Mutations in a minibinder against an FBD domain-containing protein

The target was an FBD domain-containing protein from Brassicaceae.

Target sequence: MMRNFLSGIANVKDMTISSSTLEIIYDYSRCEPLPLFSNLSSLRVEFHDYSWEMLPMFLESCPNLKYLVVGSTRYLDRKRIDILSRPRCLLSSLKYVKIARPLKGEPKEMKLVSYLLENSKILKKLTLCFDGSMKKEESVTFRELLTIPRLSTSCQVVVL

Starting binder sequence: DEMERLERRLRDGDREQNREARAEARRAAEEFLREGSPSPERREIVRRYLAAVDELRLRRKPD

Structure prediction before any mutation:
């Protein structure tokens, strides 16, 4: 059932997927390999606080992804995945990432930022949004942001 | 601008393509339930599958 559905949509150009759906796909991928979404150029993921770690598993099936948008989620407490892979699209195709969800500067949020900056070889721009109240406590969080190594040396980090 | 337009496009997907995907998933689920004995486990499999499909937003390349 899931195999045929995923194969039937393997040619899509754009996809928006929630963390709930990503979790179901992650469980499926433990049993059978996902098809390659070779035509997928733009992906929006709406995730819960900790579920972003399932994102690299899905990105392994998206070798030509160019745009990634990480959107807002409903509250959910989740803690499962400890080891993060390094999908091919981070090395060869991913150029633009926006985290559209207002960040509070919490360690778990900054871990996603670090993962993207440290593992994305051709990233041109990473766009971040911080919670309005955060802008007044900015010095520690922004200093941390500046110290994160960038695998893409030309990557611009834009804070909205 | 370009990123903002992309965000709007991604949020909605293609209405007809989303409808087609959901209809196809519903047909596959009905076939799955017909081919086996009904059970709470098989109904839960279908429920999770349909929920996952309902949350996707898709757009294929034009031919």
């Amino acid at each position: 059932m899931m195999r045929n559905f995923l194969s039937g949509i393997a040619n899509v150009k754009d996809m928006t997927i929630s963390s709930s759906t990503l979790e179901i796909i992650y469980d499926y991928s433990r049993c059978e390999p996902l098809p390659l979404f070779s035509n997928l150029s733009s992906l929006r993921v709406e995730f819960h606080d900790y579920s972003w770690e399932m994102l690299p598993m899905f990105l392994e099936s998206c070798p030509n992804l160019k745009y990634l948008v990480v959107g807002s989620t409903r509250y959910l407490d989740r803690k499962r995945i400890d080891i993060l892979s390094r999908p091919r699209c981070l090395l060869s195709s991913l150029k633009y990432v926006k985290i559209a969800r207002p960040l509070k500067g919490e360690p778990k949020e900054m871990k996603l930022v670090s993962y993207l900056l440290e593992n994305s070889k051709i990233l041109k721009k990473l766009t971040l949004c911080f919670d309005g109240s955060m802008k007044k406590e900015e010095s520690v969080t922004f200093r941390e942001l500046l110290t994160i190594p960038r695998l893409s040396t030309s990557c611009q980090v834009v804070v909205l | 601008d370009e990123m903002e337009r992309l965000e709007r496009r991604l949020r909605d997907g293609d209405r007809e393509q989303n409808r087609e995907a959901r209809a196809e998933a519903r047909r596959a689920a009905e076939e799955f339930l017909r081919e086996g004995s009904p059970s709470p486990e098989r109904r839960e499999i279908v429920r999770r599958y349909l929920a996952a499909v309902d949350e996707l937003r898709l757009r294929r390349k034009p031919d």

All structures and binding effects here were computed, not measured.

The first variant changed E to F at position 7, E to L at 55 and R to E at 59. The binder's E7 and R59 had formed salt bridges with target K98 and D14, and E55 had hydrogen-bonded to target S18 and T21. Predicted association deteriorated sharply, and no reliable pose emerged. Losing these polar contacts and putting an acid beside D14 may both have hurt.

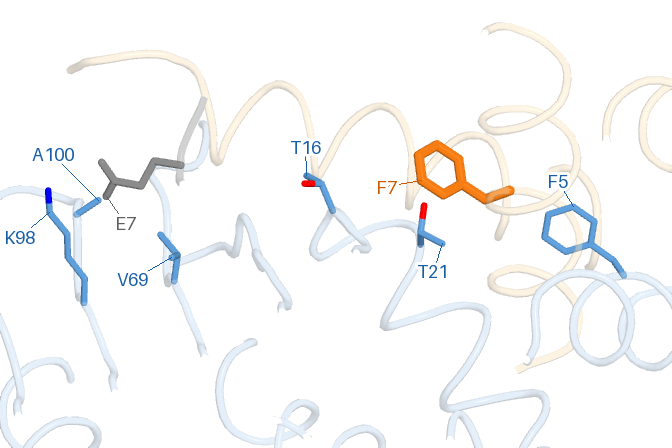
E to F at 7, overlaid on the parent pose near target V69 and K98, with the old side chain gray, the new one orange and target residues blue. Throughout, dashed lines are the polar contacts of just the one model drawn; a bond that most other predictions lack is treated as absent in the text.

Next came R to M at position 9, A to M at 29 and K to I at 61. R9 had paired with target D14, A29 had grazed target M1, and K61 had rested on target K13. This variant was a weaker predicted binder than the parent sequence. Its placement was uncertain, perhaps partly because methionine could not pair with D14.

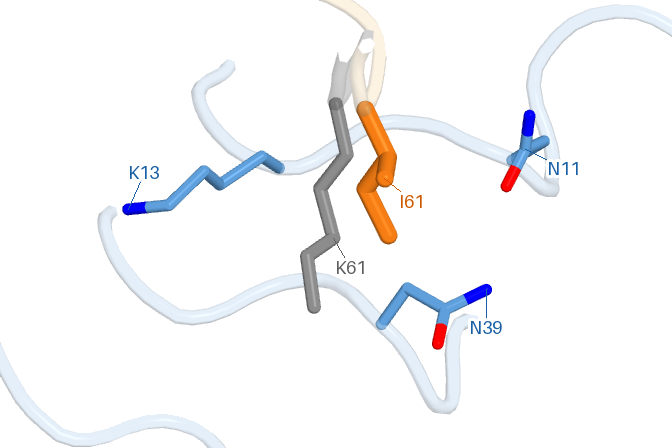
K to I at 61, near target N11 and K13.

Another variant combined A to S at position 28, F to Y at 32 and R to Y at 59. A28 and F32 had lain by target M1, while R59, on the binder's strand, had made backbone hydrogen bonds to target K13 and D14. Modelled binding improved, and this became the parent sequence. S28 hydrogen-bonded to the backbone of target G8, Y32 met target F5, and binder R42 gained a salt bridge to target E32. Y59 kept the backbone bonds, suggesting that the salt bridge at 59 was dispensable.

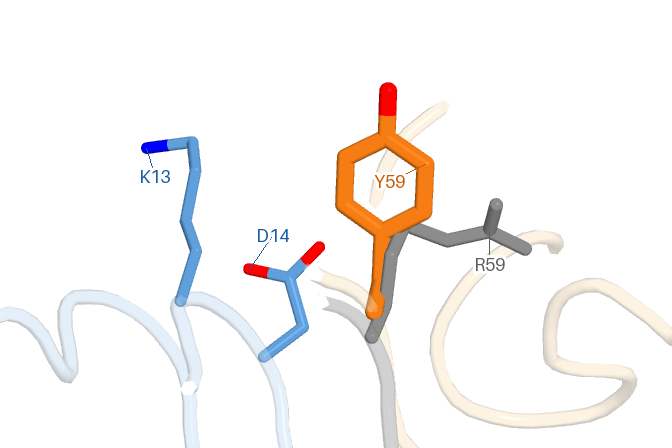
R to Y at 59, beside target K13 and D14.

E to G at position 2, R to Q at 9, L to T at 10 and Y to N at 59 followed. E2 had skimmed target Y67, the other three had contacted target D14, and L10 had also covered target S42 and R44. The binder was predicted to be far looser, with no dependable pose. The smaller side chains plausibly removed packing against the target's strands.

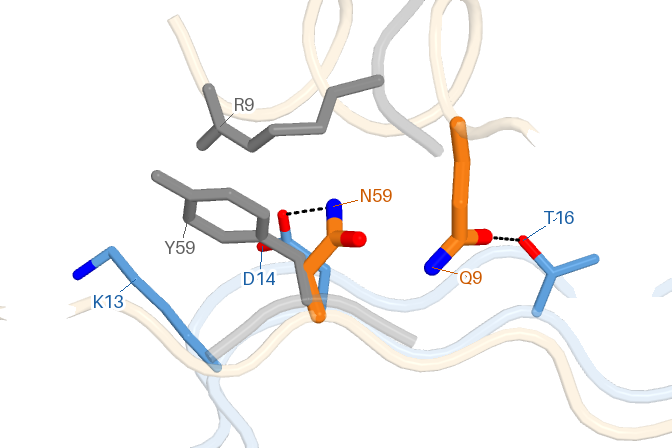
Y to N at 59 and R to Q at 9, near target K13, D14 and T16.

M to L at position 3 was paired with E to A at 31. M3 had lain against target Y67 and Y96, and E31 had formed a salt bridge with target R3. Computed association improved, and both mutations were kept. L3 retained both tyrosine contacts, while A31 made no lasting contact. The contacts did not explain the gain.

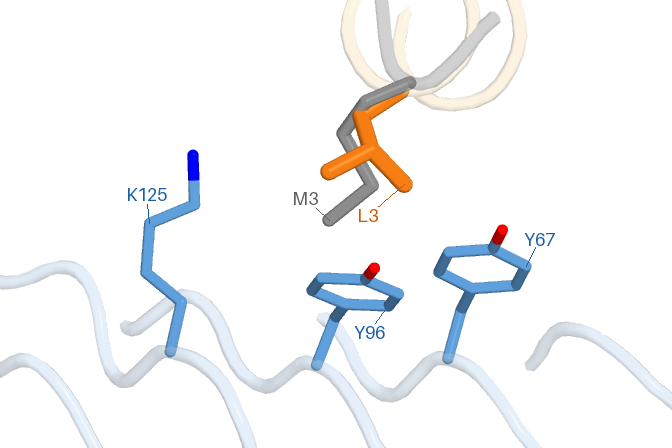
M to L at 3, near target Y67 and Y96.

The next mutations were Y to E at position 49, A to N at 52, L to I at 56 and K to N at 61. Y49 had sat against target F5, L6 and I9, and the others had touched the target only lightly. The variant was a much weaker predicted binder and could not be placed reliably. A charge facing that hydrophobic patch was a likely cause.

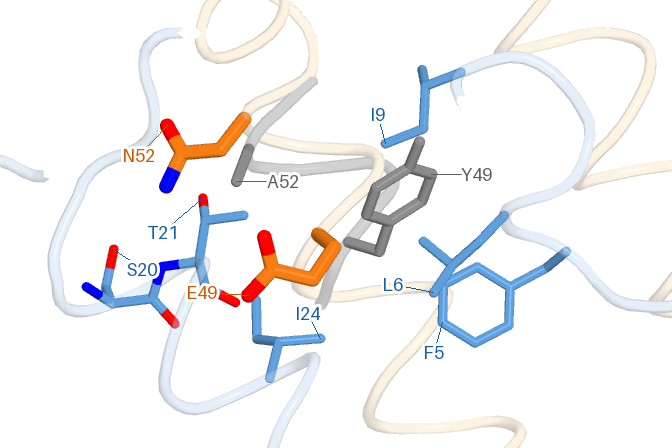
Y to E at 49 and A to N at 52, overlaid on the parent pose near target F5, L6, I9 and T21.

A to L at position 21, E to R at 41, R to I at 42 and Y to F at 49 were tried together. A21 and E41 had grazed target G8 and C31, R42 had paired with target E32, and Y49 had covered the hydrophobic patch. Predicted binding improved, giving a new parent sequence. F49 held the patch, I42 traded the salt bridge for contact with target Y28, R41 leaned on target C31, and L21 brushed target V12. Broader nonpolar packing may have helped, though no mutation was isolated.

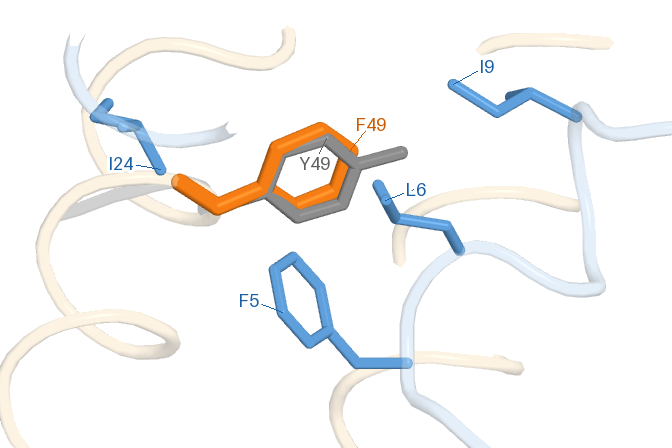
Y to F at 49, among target F5, L6, I9 and I24.

Then came L to A at position 6, R to E at 11 and 60, and K to D at 61. L6 had contacted target S42 and Y67, while the basic residues had made little or no contact. The modelled binder was looser than the parent sequence. E11 gained a salt bridge to target R44, but A6 made only glancing contacts and F49 lost target I9, which may have outweighed it.

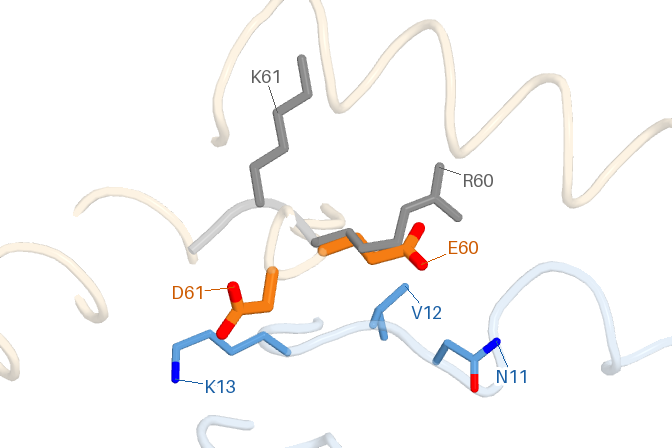
R to E at 60 and K to D at 61, near target N11, V12 and K13.

Another variant carried L to I at positions 6 and 21, L to K at 56 and Y to M at 59. L6 had rested on target S42 and Y67, L21 and L56 had made light contacts, and Y59 had bonded to the backbone of target K13 and D14. Predicted association fell steeply. M59 touched target M15 without those bonds, and K56 found no steady partner. Lost strand pairing was a plausible cause.

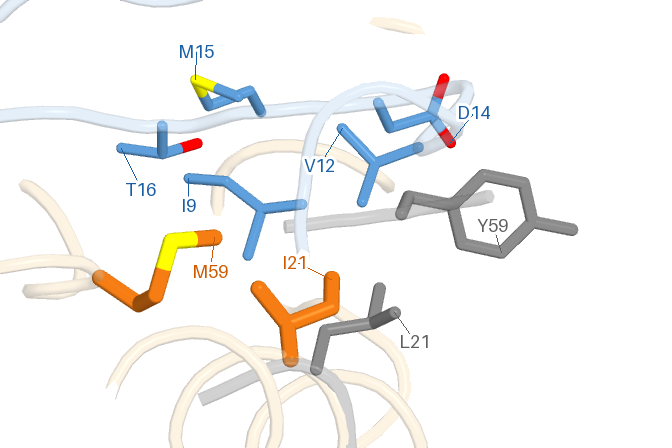
Y to M at 59 and L to I at 21, near target V12 and M15, with the parent overlaid on the new pose.

Y to W at position 32, I to M at 45 and R to W at 48 followed. Y32 and I45 had both met target F5, Y32 had hydrogen-bonded to target E32, and R48 had paired with target D27. This was a far weaker binder in the prediction, with no trustworthy pose. Two tryptophans may have crowded the target's surface while removing polar contacts.

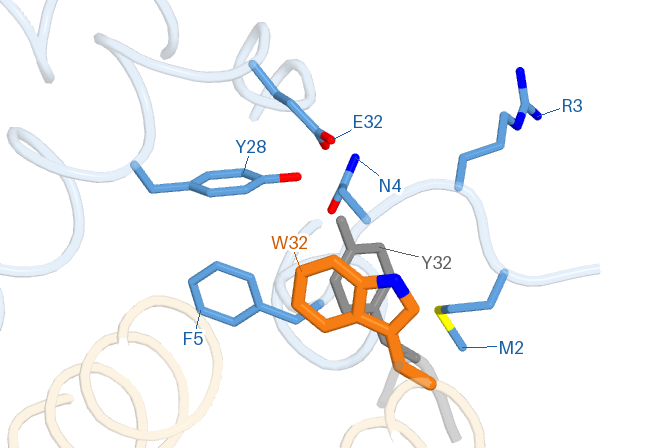
Y to W at 32, overlaid on the parent pose near target M2, F5 and E32.

L to R at position 10 came with S to L at 28. L10 had covered target S42, R44 and Y67, and S28 had bonded to target G8. Computed binding deteriorated. R10 sat close to target R44, and L28 touched target M2 without the hydrogen bond. Charge repulsion and the missing hydroxyl could each have contributed.

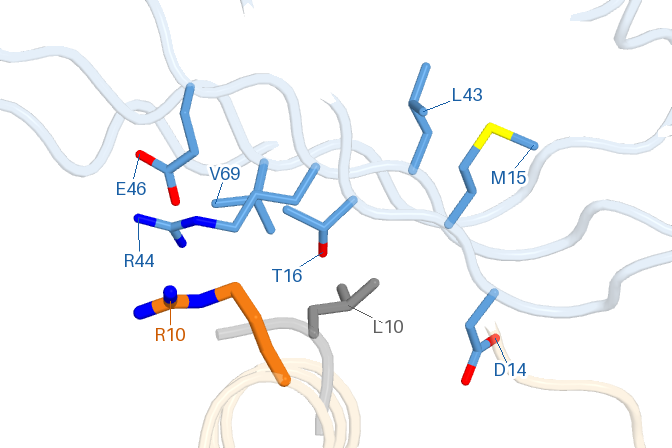
L to R at 10, near target T16 and R44.

The next variant changed Y to F at position 32, E to K at 35, R to H at 41 and F to E at 49. Y32 had bonded to target E32, E35 had lacked a steady partner, R41 had met target C31, and F49 had covered the hydrophobic patch. The binder was expected to be much looser, and its pose was unresolved. Glutamate at 49 was again suspect, though never tested alone.

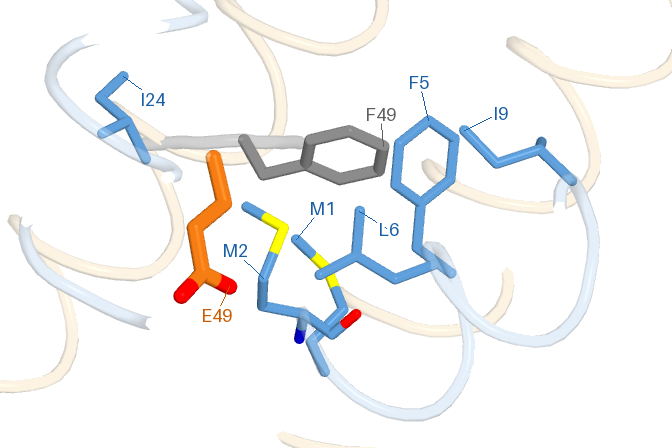
F to E at 49, near target F5, L6 and I9.

E to D at position 7, Y to H at 32, I to Y at 42 and R to Y at 60 came next. E7 had engaged target Y67 and K98, Y32 and I42 had both contacted target E32, and R60 had skimmed target N11 to K13. Modelled association deteriorated greatly, leaving no reliable pose. The shorter D7 and H32 may have failed to reach their partners.

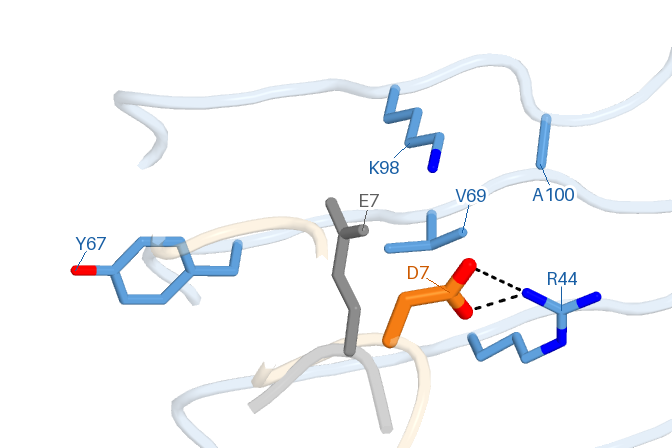
E to D at 7, near target Y67 and K98.

Another variant combined L to Q at position 6, I to Y at 42 and E to D at 55. L6 had contacted target S42 and Y67, I42 had touched target Y28, C31 and E32, and E55 had bonded to target S18. It was a weaker predicted binder. Q6 and Y42 gained hydrogen bonds to target S42 and C31, but these apparently did not offset losses that included the Y28 packing and the S18 bond.

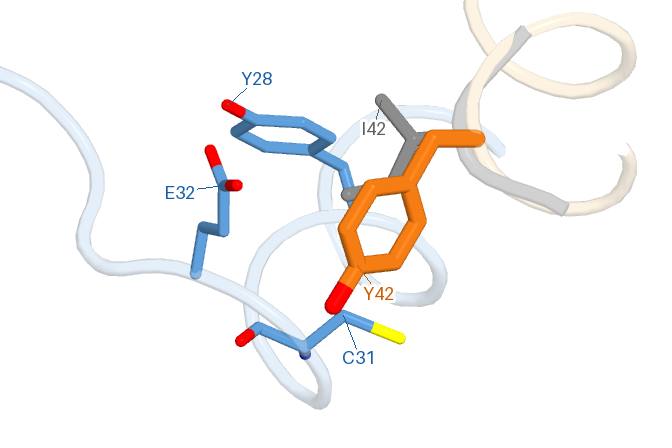
I to Y at 42, beside target Y28, C31 and E32.

L to F at position 10, F to W at 49, R to E at 57 and R to L at 60 followed. L10 had made a backbone hydrogen bond to target T16, F49 had covered the patch, R57 had paired with target E46, and R60 had made only light contacts. Predicted binding dropped sharply. W49 reached more target residues, but F10 lost its T16 bond and E57 lacked the salt bridge. Losses along the target's strands may have outweighed the extra packing.

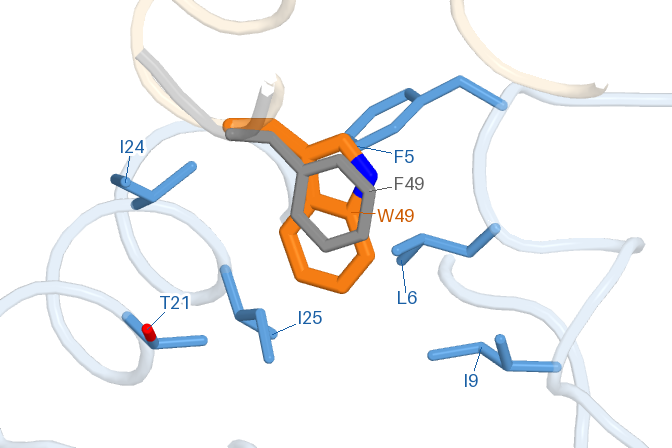
F to W at 49, among target F5, I9, T21, I24 and I25.

L to A at position 6 was paired with D to E at 12. L6 had rested on target S42 and Y67, while D12 had no lasting contact. The binder was predicted to be about on par with the parent sequence, which was retained. A6 still touched target Y67, E12 stayed free, and binder L10 gained target M15 and L43, perhaps compensating for the smaller side chain.

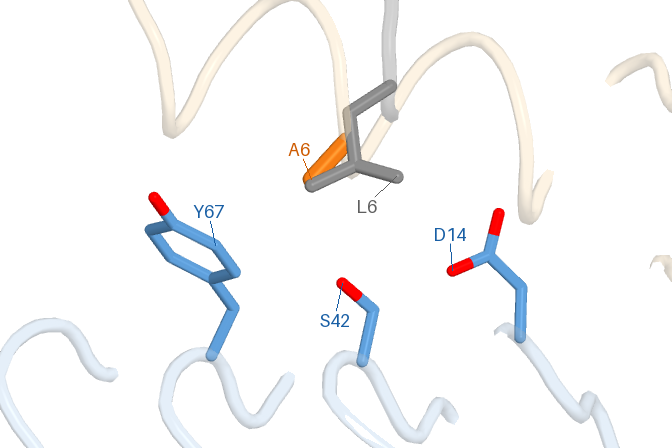
L to A at 6, near target D14, S42 and Y67.

The best design, predicted to bind far better than the start, was the seventh variant, carrying L3, L21, S28, A31, Y32, R41, I42, F49 and Y59.

Final sequence: DELERLERRLRDGDREQNRELRAEARRSAEAYLREGSPSPRIREIVRRFLAAVDELRLYRKPD

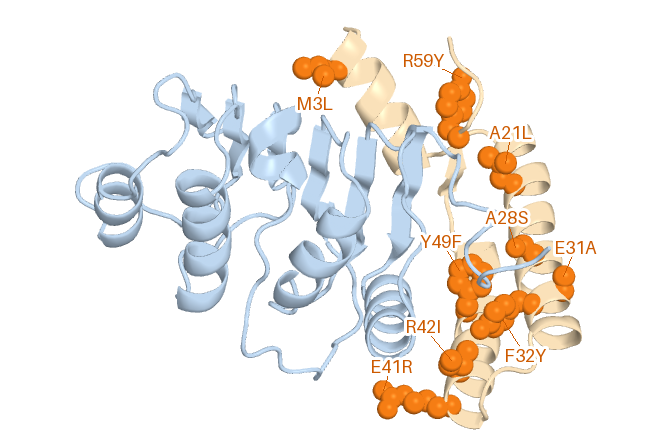
The final complex, with the target pale blue, the binder pale orange and side chains that differ from the start as orange spheres.

The predictions favored a binder that covered two target surfaces, although mutations always came in groups, so individual roles remained inferences. On the target's loops and helices, they favored phenylalanine or tyrosine at binder position 49 against F5, L6 and I9, tyrosine at 32 by F5 and E32, isoleucine at 42 by Y28, and a small hydrogen-bond donor at 28. On the target's strands, they favored leucine at 10 and backbone pairing through 57 and 59. Binder E7, R9, R48 and R57 added salt bridges to target K98, D14, D27 and E46, respectively. The predictions disfavored variants that put an acid at 49, placed like charges together, broke the strand pairing, or replaced Y32 and R48 with tryptophans.